# A nanobody against a BsuPI domain protein

A glutamate stands out on one strand of the target, a negative charge among threonine, methionine and aromatic side chains. The target is an intracellular proteinase inhibitor BsuPI domain-containing protein from Bacillales, possibly a single domain of it, and the binder is a nanobody. All structures and binding outcomes here are computed rather than measured.

Target sequence: MKWDGKVTVDVDQATFTFTVKNNSEQPIILEFPTSQSYDYSVYNAQGERVYHFSKGKMFLQALQYKTLNKGEQIQFESIWNYKTNEAERVPAGMYTVNAILTIRKINDTLVHSQPSTTFEFYIPAENTAFK

Starting nanobody: QVQLQESGGGLVQPGGSLRLSCAASGFDPIKQPMSWVRQAPGEGREWVSSIASTNTNKYYDDSVKGRFTIARDNVKNTLYLLMDSLKSDDTAVYYCTTLEWVGGSRKLQRVWGQGTQVTVSS

Backbone model:
Amino acid sequence: MKWDGKVTVDVDQATFTFTVKNNSEQPIILEFPTSQSYDYSVYNAQGERVYHFSKGKMFLQALQYKTLNKGEQIQFESIWNYKTNEAERVPAGMYTVNAILTIRKINDTLVHSQPSTTFEFYIPAENTAFK
Amino acid sequence: QVQLQESGGGLVQPGGSLRLSCAASGFDPIKQPMSWVRQAPGEGREWVSSIASTNTNKYYDDSVKGRFTIARDNVKNTLYLLMDSLKSDDTAVYYCTTLEWVGGSRKLQRVWGQGTQVTVSS
């Protein structure tokens, strides 16, 4: 199983795409404890967290199951508007995303840790000629 | 403890090529993203290129796209920047940088190398 992430950067937002792929020979069944499928946090160049995706969100409290046969994948998309959870625009610079797949079990076996991926990208200066 | 050491800088003529290396120790390169950042005299630091923790995604600033190539050798634990078609505007100190999980994987800390000088001059 492979959990990976990528980003498309625009002036006013970033689009994150997260992918879980079954690169093994056997089917896998993913168990999610809630309707939440992923979470991520964004960190500034100093390593301080500036955004946490799930903060203040509500999720359906019911088990979810997703099956991936050999070579199958699921993609998730999230748009981040370059603002903290307090709605303050972050400055231009380097940023890091740490993203997790929020599963509890694979094939009825508890995971020791949720799959994680980390990548970084650059946020351009805001278009602020008269702002 | 993560440590980064750049090398491969030097003086080249416009249109020339260089390969920068960044030797990394104290971490598993598959688990961490790595980046090149440059600083010209009298300027702030400018991001150049990044490679994701899994080596699957590579990103470039528009000013170097098509001329620079980032690569990582996981066996040697070394990050590379292949620079082709160098211009005078590429003159800078080039740093490699990464993030390190600290405090039992609860905090990220940025690690910088010491830098290597690239000078493009006729």
């Amino acid at each position: 199983m492979k959990w990976d992430g990528k980003v498309t950067v625009d002036v006013d937002q970033a689009t994150f795409t997260f992918t879980v792929k079954n690169n093994s020979e056997q089917p896998i069944i993913l168990e999610f404890p809630t309707s939440q499928s992923y979470d991520y946090s964004v960190y500034n160049a100093q390593g301080e967290r500036v955004y946490h995706f799930s903060k203040g969100k509500m999720f359906l409290q019911a088990l979810q199951y997703k099956t991936l046969n050999k070579g199958e994948q699921i993609q998730f998309e999230s748009i981040w508007n370059y603002k903290t959870n307090e709605a303050e625009r972050v400055p231009a610079g380097m940023y890091t995303v740490n993203a997790i797949l929020t599963i509890r079990k694979i094939n009825d076996t508890l995971v020791h840790s949720q799959p994680s991926t980390t990548f970084e990208f650059y946020i351009p200066a805001e278009n602020t000629a008269f702002k | 403890q993560v440590q980064l050491q750049e090398s491969g800088g030097g003086l080249v003529q416009p249109g020339g090529s260089l390969r920068l290396s960044c030797a990394a120790s104290g971490f598993d390169p598959i688990k961490q993203p790595m980046s090149w950042v440059r600083q010209a005299p009298g300027e702030g630091r400018e991001w150049v290129s990044s490679i994701a923790s899994t080596n699957t995604n590579k990103y470039y600033d528009d000013s170097v796209k098509g001329r620079f190539t980032i690569a990582r050798d996981n066996v040697k634990n070394t990050l590379y920047l292949l620079m082709d078609s160098l211009k005078s505007d590429d003159t800078a100190v080039y740093y490699c940088t990464t993030l390190e999980w600290v405090g039992g994987s609860r905090k990220l800390q940025r690690v910088w190398g010491q830098g290597t000088q690239v000078t493009v001059s006729s």

Numbering runs sequentially along each chain, not by an antibody scheme. The glutamate, target Glu120, starts with a hydrogen bond to binder Ser35 and a salt bridge to binder Arg110. Of the nanobody's three binding loops, CDR1 lies against this strand, CDR2 reaches both it and the target's N-terminal strand, and CDR3 covers the area around target Tyr43.

Round 1. The swap T56E replaces a CDR2 threonine that hydrogen-bonds to target Asp4. The variant is predicted to bind about as tightly as the starting design, and is not kept. Glu56 finds no stable partner, while binder Asn55 comes to rest against Asp4. The threonine's bond seems either dispensable or offset by this new contact.

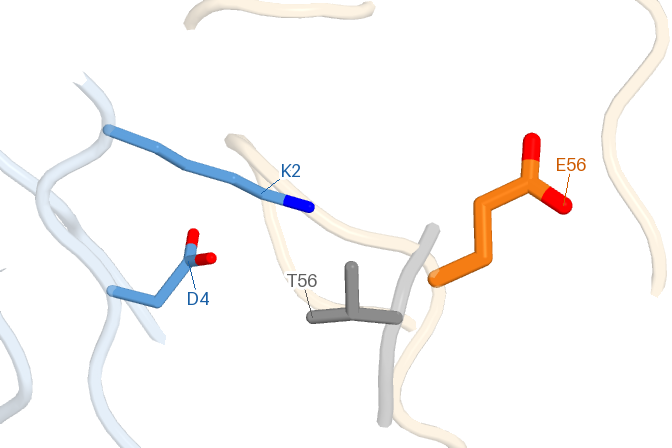
T56E near target Lys2 and Asp4, with the old side chain gray, the new one orange and target residues blue. Here and below, any dashes link polar atoms that lie close in one sampled model; the text goes by what most predictions agree on, which may be fewer bonds.

Round 2. S50N, L108A and R110D come together. Ser50 in CDR2 grazes target Glu120; in CDR3, Leu108 lies against target Tyr43, and Arg110 bonds to Glu120 and the backbone of target Ala45. Under these swaps, predicted affinity moves downward, and they are dropped. No reliable pose emerges. Repulsion between the new aspartate and Glu120 is plausible, but the three effects cannot be separated.

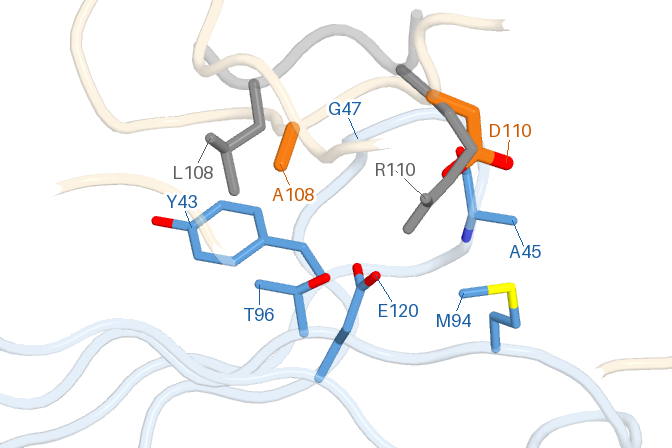
R110D and L108A laid onto the earlier pose, with target Tyr43, Ala45 and Glu120.

Round 3. T54S removes a methyl group from another CDR2 threonine that hydrogen-bonds to target Asp4. With T54S in place, modelled binding is stronger, making this the best design so far. Ser54 keeps the bond, binder Ser53 gains one to target Thr117, and framework Val37 meets target Met94. The smaller side chain may let the nanobody settle more closely.

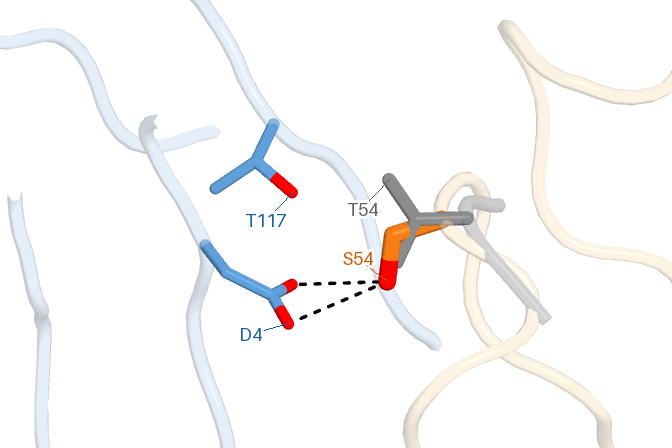
T54S with target Asp4 and Thr117.

Round 4. W101F shrinks a CDR3 tryptophan that rests on target Tyr43 and Asn98. The variant is predicted to bind far less tightly than the best design so far, so tryptophan stays. The complex cannot be modelled with confidence. In this version of the loop, the smaller ring may cover the target surface poorly.

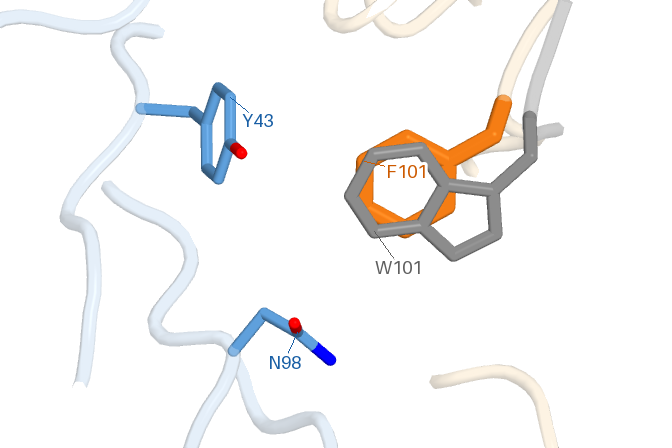
W101F with target Tyr43 and Asn98.

Round 5. N57S shortens a CDR2 asparagine that hydrogen-bonds to the backbone of target Gly5 and leans on target Lys6. Under N57S, computed affinity falls, and the swap is set aside. Serine retains the Gly5 bond but loses Lys6, and the bond from binder Ser53 to target Thr117 also disappears. Asparagine's extra reach appears to matter beyond its hydrogen bond.

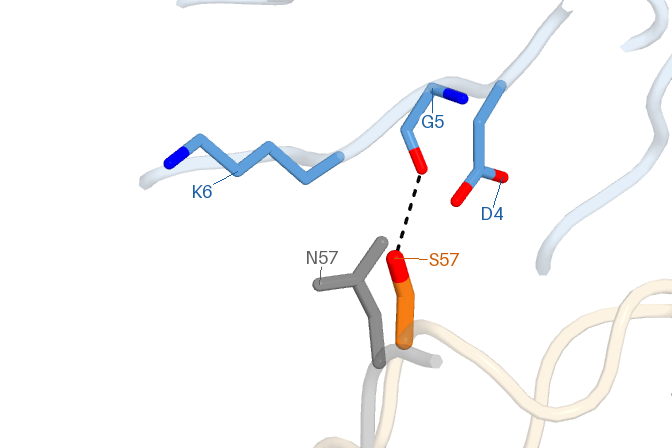
N57S with target Asp4, Gly5 and Lys6.

Round 6. P33A replaces a CDR1 proline lying against target Thr118, Phe119 and Glu120. With alanine in place, predicted binding is far stronger, and the swap is carried forward with T54S. Ala33 still touches Thr118 and Phe119, and its backbone now hydrogen-bonds to Thr118; binder Leu99 also reaches target Gly47. Proline lacks an amide hydrogen and restricts the main chain, so its removal probably lets the loop fit the strand better.

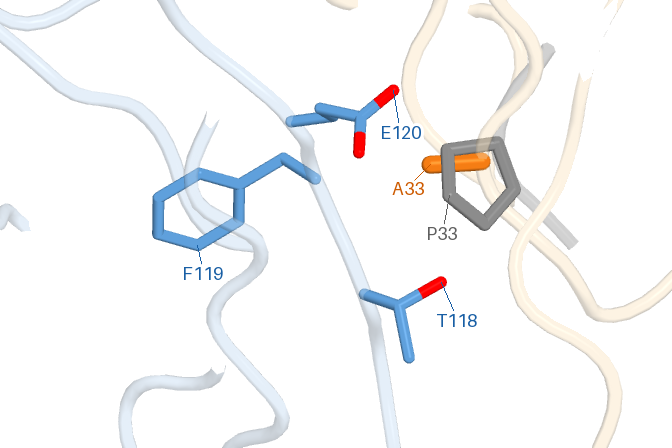
P33A with target Thr118, Phe119 and Glu120.

Round 7. Q32S, S53Q and R110M alter all three loops. Gln32 only brushes target Thr118, Ser53 bonds to target Thr117 and the Thr118 backbone, and Arg110 holds target Ala45 and Glu120. The variant is expected to bind far less tightly and is discarded. Its placement is uncertain. Methionine cannot form the salt bridge and glutamine may crowd the strand, but no single swap can be blamed.

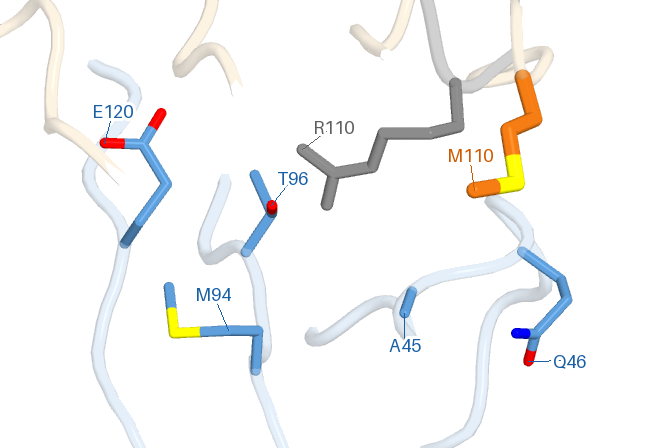
R110M with target Ala45, Thr96 and Glu120.

Round 8. Y59E, T97Q and L108G are combined. Tyr59 in CDR2 rests on target Val7 and bonds to its backbone; in CDR3, Thr97 skims target Met94, and Leu108 contacts target Tyr43 and Gly47. Under these swaps, predicted affinity drops steeply, and none is kept. No dependable structure results, although losing both an aromatic ring and a leucine side chain could remove considerable packing.

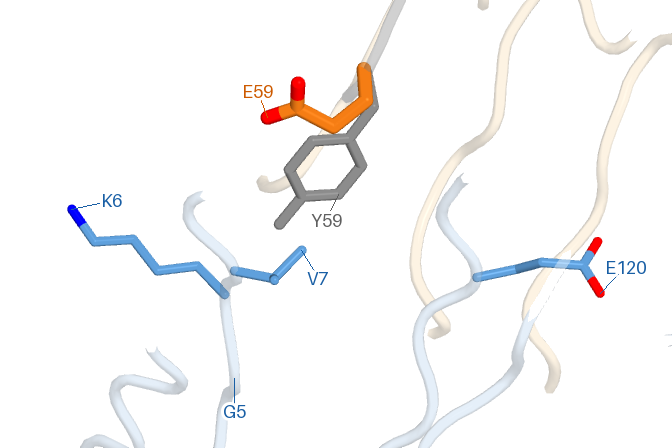
Y59E laid onto the earlier pose, with target Gly5, Lys6 and Val7.

Round 9. L99T puts a small polar residue in place of a CDR3 leucine that sits against target Gly47 and Thr96. With L99T in place, modelled binding is far weaker, so leucine remains. Thr99 makes only glancing contact with target Thr96 and Glu120. New contacts elsewhere, including those from binder Leu108 and Arg110 to Thr96, do not compensate. Leucine probably fills a space that threonine leaves open.

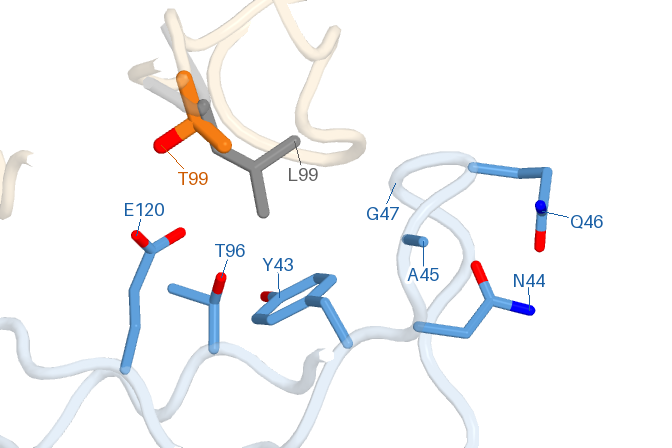
L99T with target Tyr43, Gly47, Thr96 and Glu120.

Round 10. S35T, N57S and L99I change the CDR1 serine bonded to target Glu120, the asparagine on target Gly5 and Lys6, and the leucine on target Gly47 and Thr96. The variant is predicted to bind far less tightly and is not retained. Thr35 keeps its bond and touches target Met94, Ser57 again loses Lys6, and Ile99 trades Gly47 for target Thr118. Among other changes, binder Ala33 loses its backbone bond to Thr118. The two β-branched side chains may shift the fit, though N57S was already unfavorable alone.

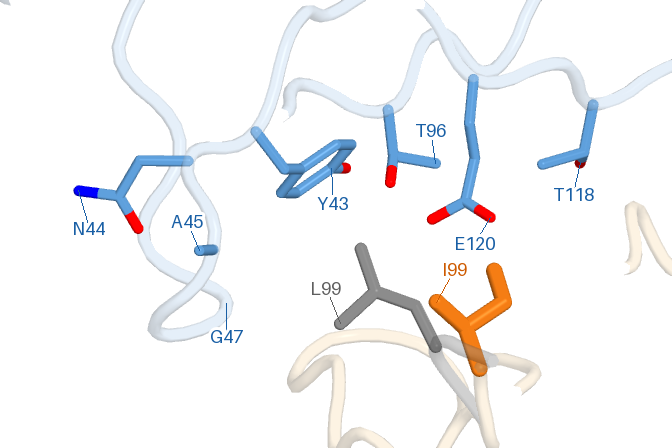
L99I with target Gly47, Thr96 and Thr118.

Round 11. S35F puts a large ring where the binder's serine hydroxyl bonds to target Glu120. Under S35F, computed affinity moves sharply downward, and serine stays. The model finds no convincing arrangement. Phenylalanine cannot supply the hydrogen bond and would probably crowd the charged group.

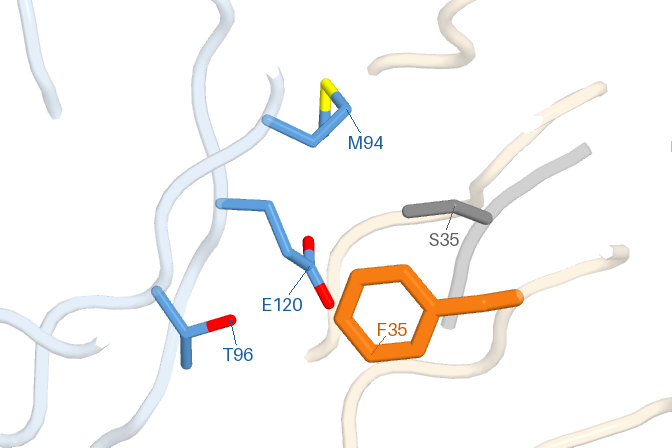
S35F with target Met94, Thr96 and Glu120.

Round 12. S53T adds a methyl group to the CDR2 serine that bonds to target Thr117 and pairs backbone to backbone with target Thr118. With threonine there, predicted binding is far weaker, and the swap is dropped. The bound geometry is unresolved. Since the hydroxyl survives, the likely difficulty is a branch where the two main chains run close together.

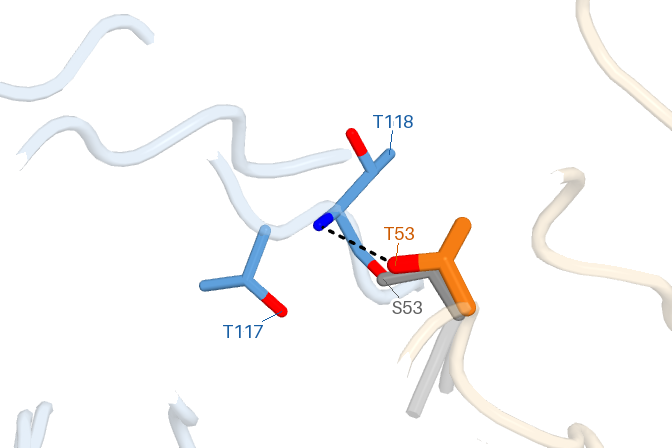
S53T with target Thr117 and Thr118.

Round 13. S50H, W101Y and L108M are tried together. Binder Ser50 now touches target Glu120 and bonds to its backbone, Trp101 rests on target Tyr43, and Leu108 contacts target Tyr43 and Gly47. The variant is expected to bind far less tightly and is set aside. There is no trustworthy pose to explain this. Histidine may be too bulky beside Glu120, but either CDR3 swap could contribute.

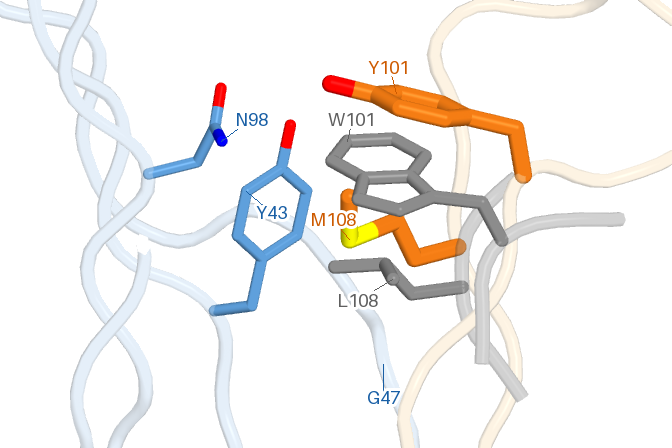
L108M and W101Y with target Tyr43, Gly47 and Asn98.

Round 14. K31N, W101F and L108A replace a CDR1 lysine that grazes target Thr118 and the same two CDR3 residues on target Tyr43. Under these swaps, predicted affinity moves upward, and all three enter the best design so far. The Asn31 backbone bonds to Thr118, Phe101 lies against target Tyr43 and Asn98, and Ala108 pairs its backbone with that of target Gly47. W101F alone fared much worse in round 4, before P33A, so context seems to matter. A smaller residue at 108 may let the loop close in around phenylalanine, but no variant isolates that effect.

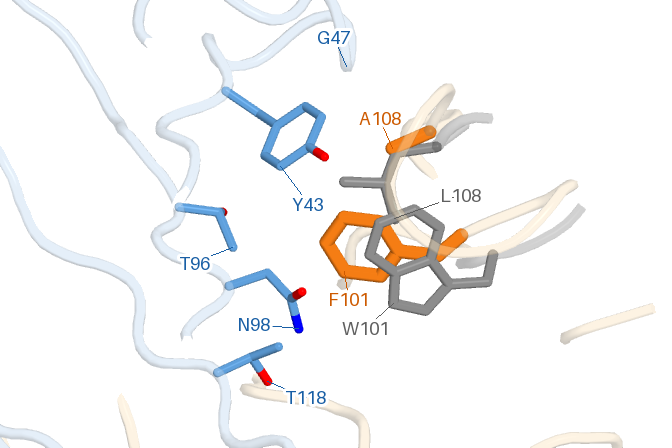
L108A and W101F with target Tyr43, Gly47 and Asn98.

Round 15. N31G removes the side chain from the new CDR1 asparagine, whose backbone bonds to target Thr118. With N31G in place, modelled binding is about the same as for the best design so far, and Asn31 stays. Gly31 only brushes Thr118, which suggests that neither the asparagine side chain nor that bond is essential to the previous gain.

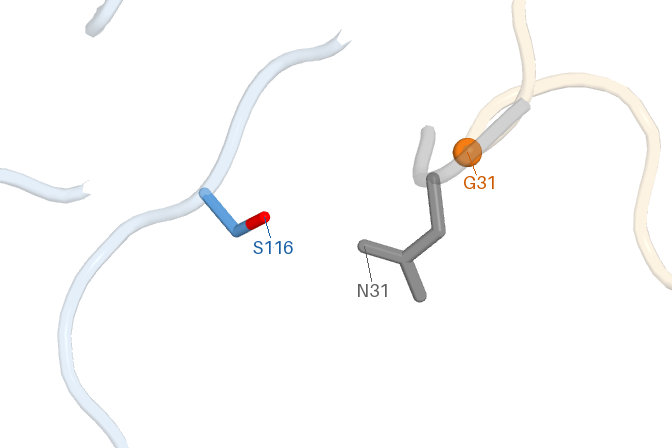
N31G with target Ser116.

The best design overall is that of round 14, carrying K31N, P33A, T54S, W101F and L108A. It is predicted to bind far more tightly than the start, and its interface is modelled with confidence.

Final nanobody: QVQLQESGGGLVQPGGSLRLSCAASGFDPINQAMSWVRQAPGEGREWVSSIASSNTNKYYDDSVKGRFTIARDNVKNTLYLLMDSLKSDDTAVYYCTTLEFVGGSRKAQRVWGQGTQVTVSS

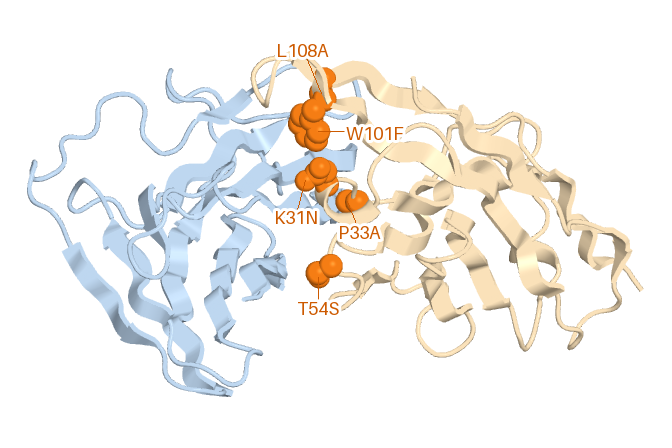
The final complex, with the target pale blue, the binder pale orange and side chains that differ from the start as orange spheres.

The predictions favor small binder residues along the target strand from Thr117 to Glu120: alanine over proline at 33, and serine at 35 and 53. Target Glu120 is best served by the Ser35 hydroxyl and the positive charge of binder Arg110, although that arginine is only ever replaced alongside other residues. On the target's N-terminal strand, the favored binder residues are serine at 54 for Asp4, asparagine at 57 for Gly5 and Lys6, and, less certainly, tyrosine at 59 for Val7.

Around target Tyr43, Gly47 and Thr96, the models favor leucine at binder position 99 and an aromatic ring at 101, with phenylalanine succeeding only in designs that also carry Ala33, Ala108 and a swap at 31. Framework Val37 and Trp47, never varied, cover target Met94. The changes to avoid are bulk at binder position 35, branching at 53, a shorter side chain at 57 or 99, and probably the loss of positive charge at 110.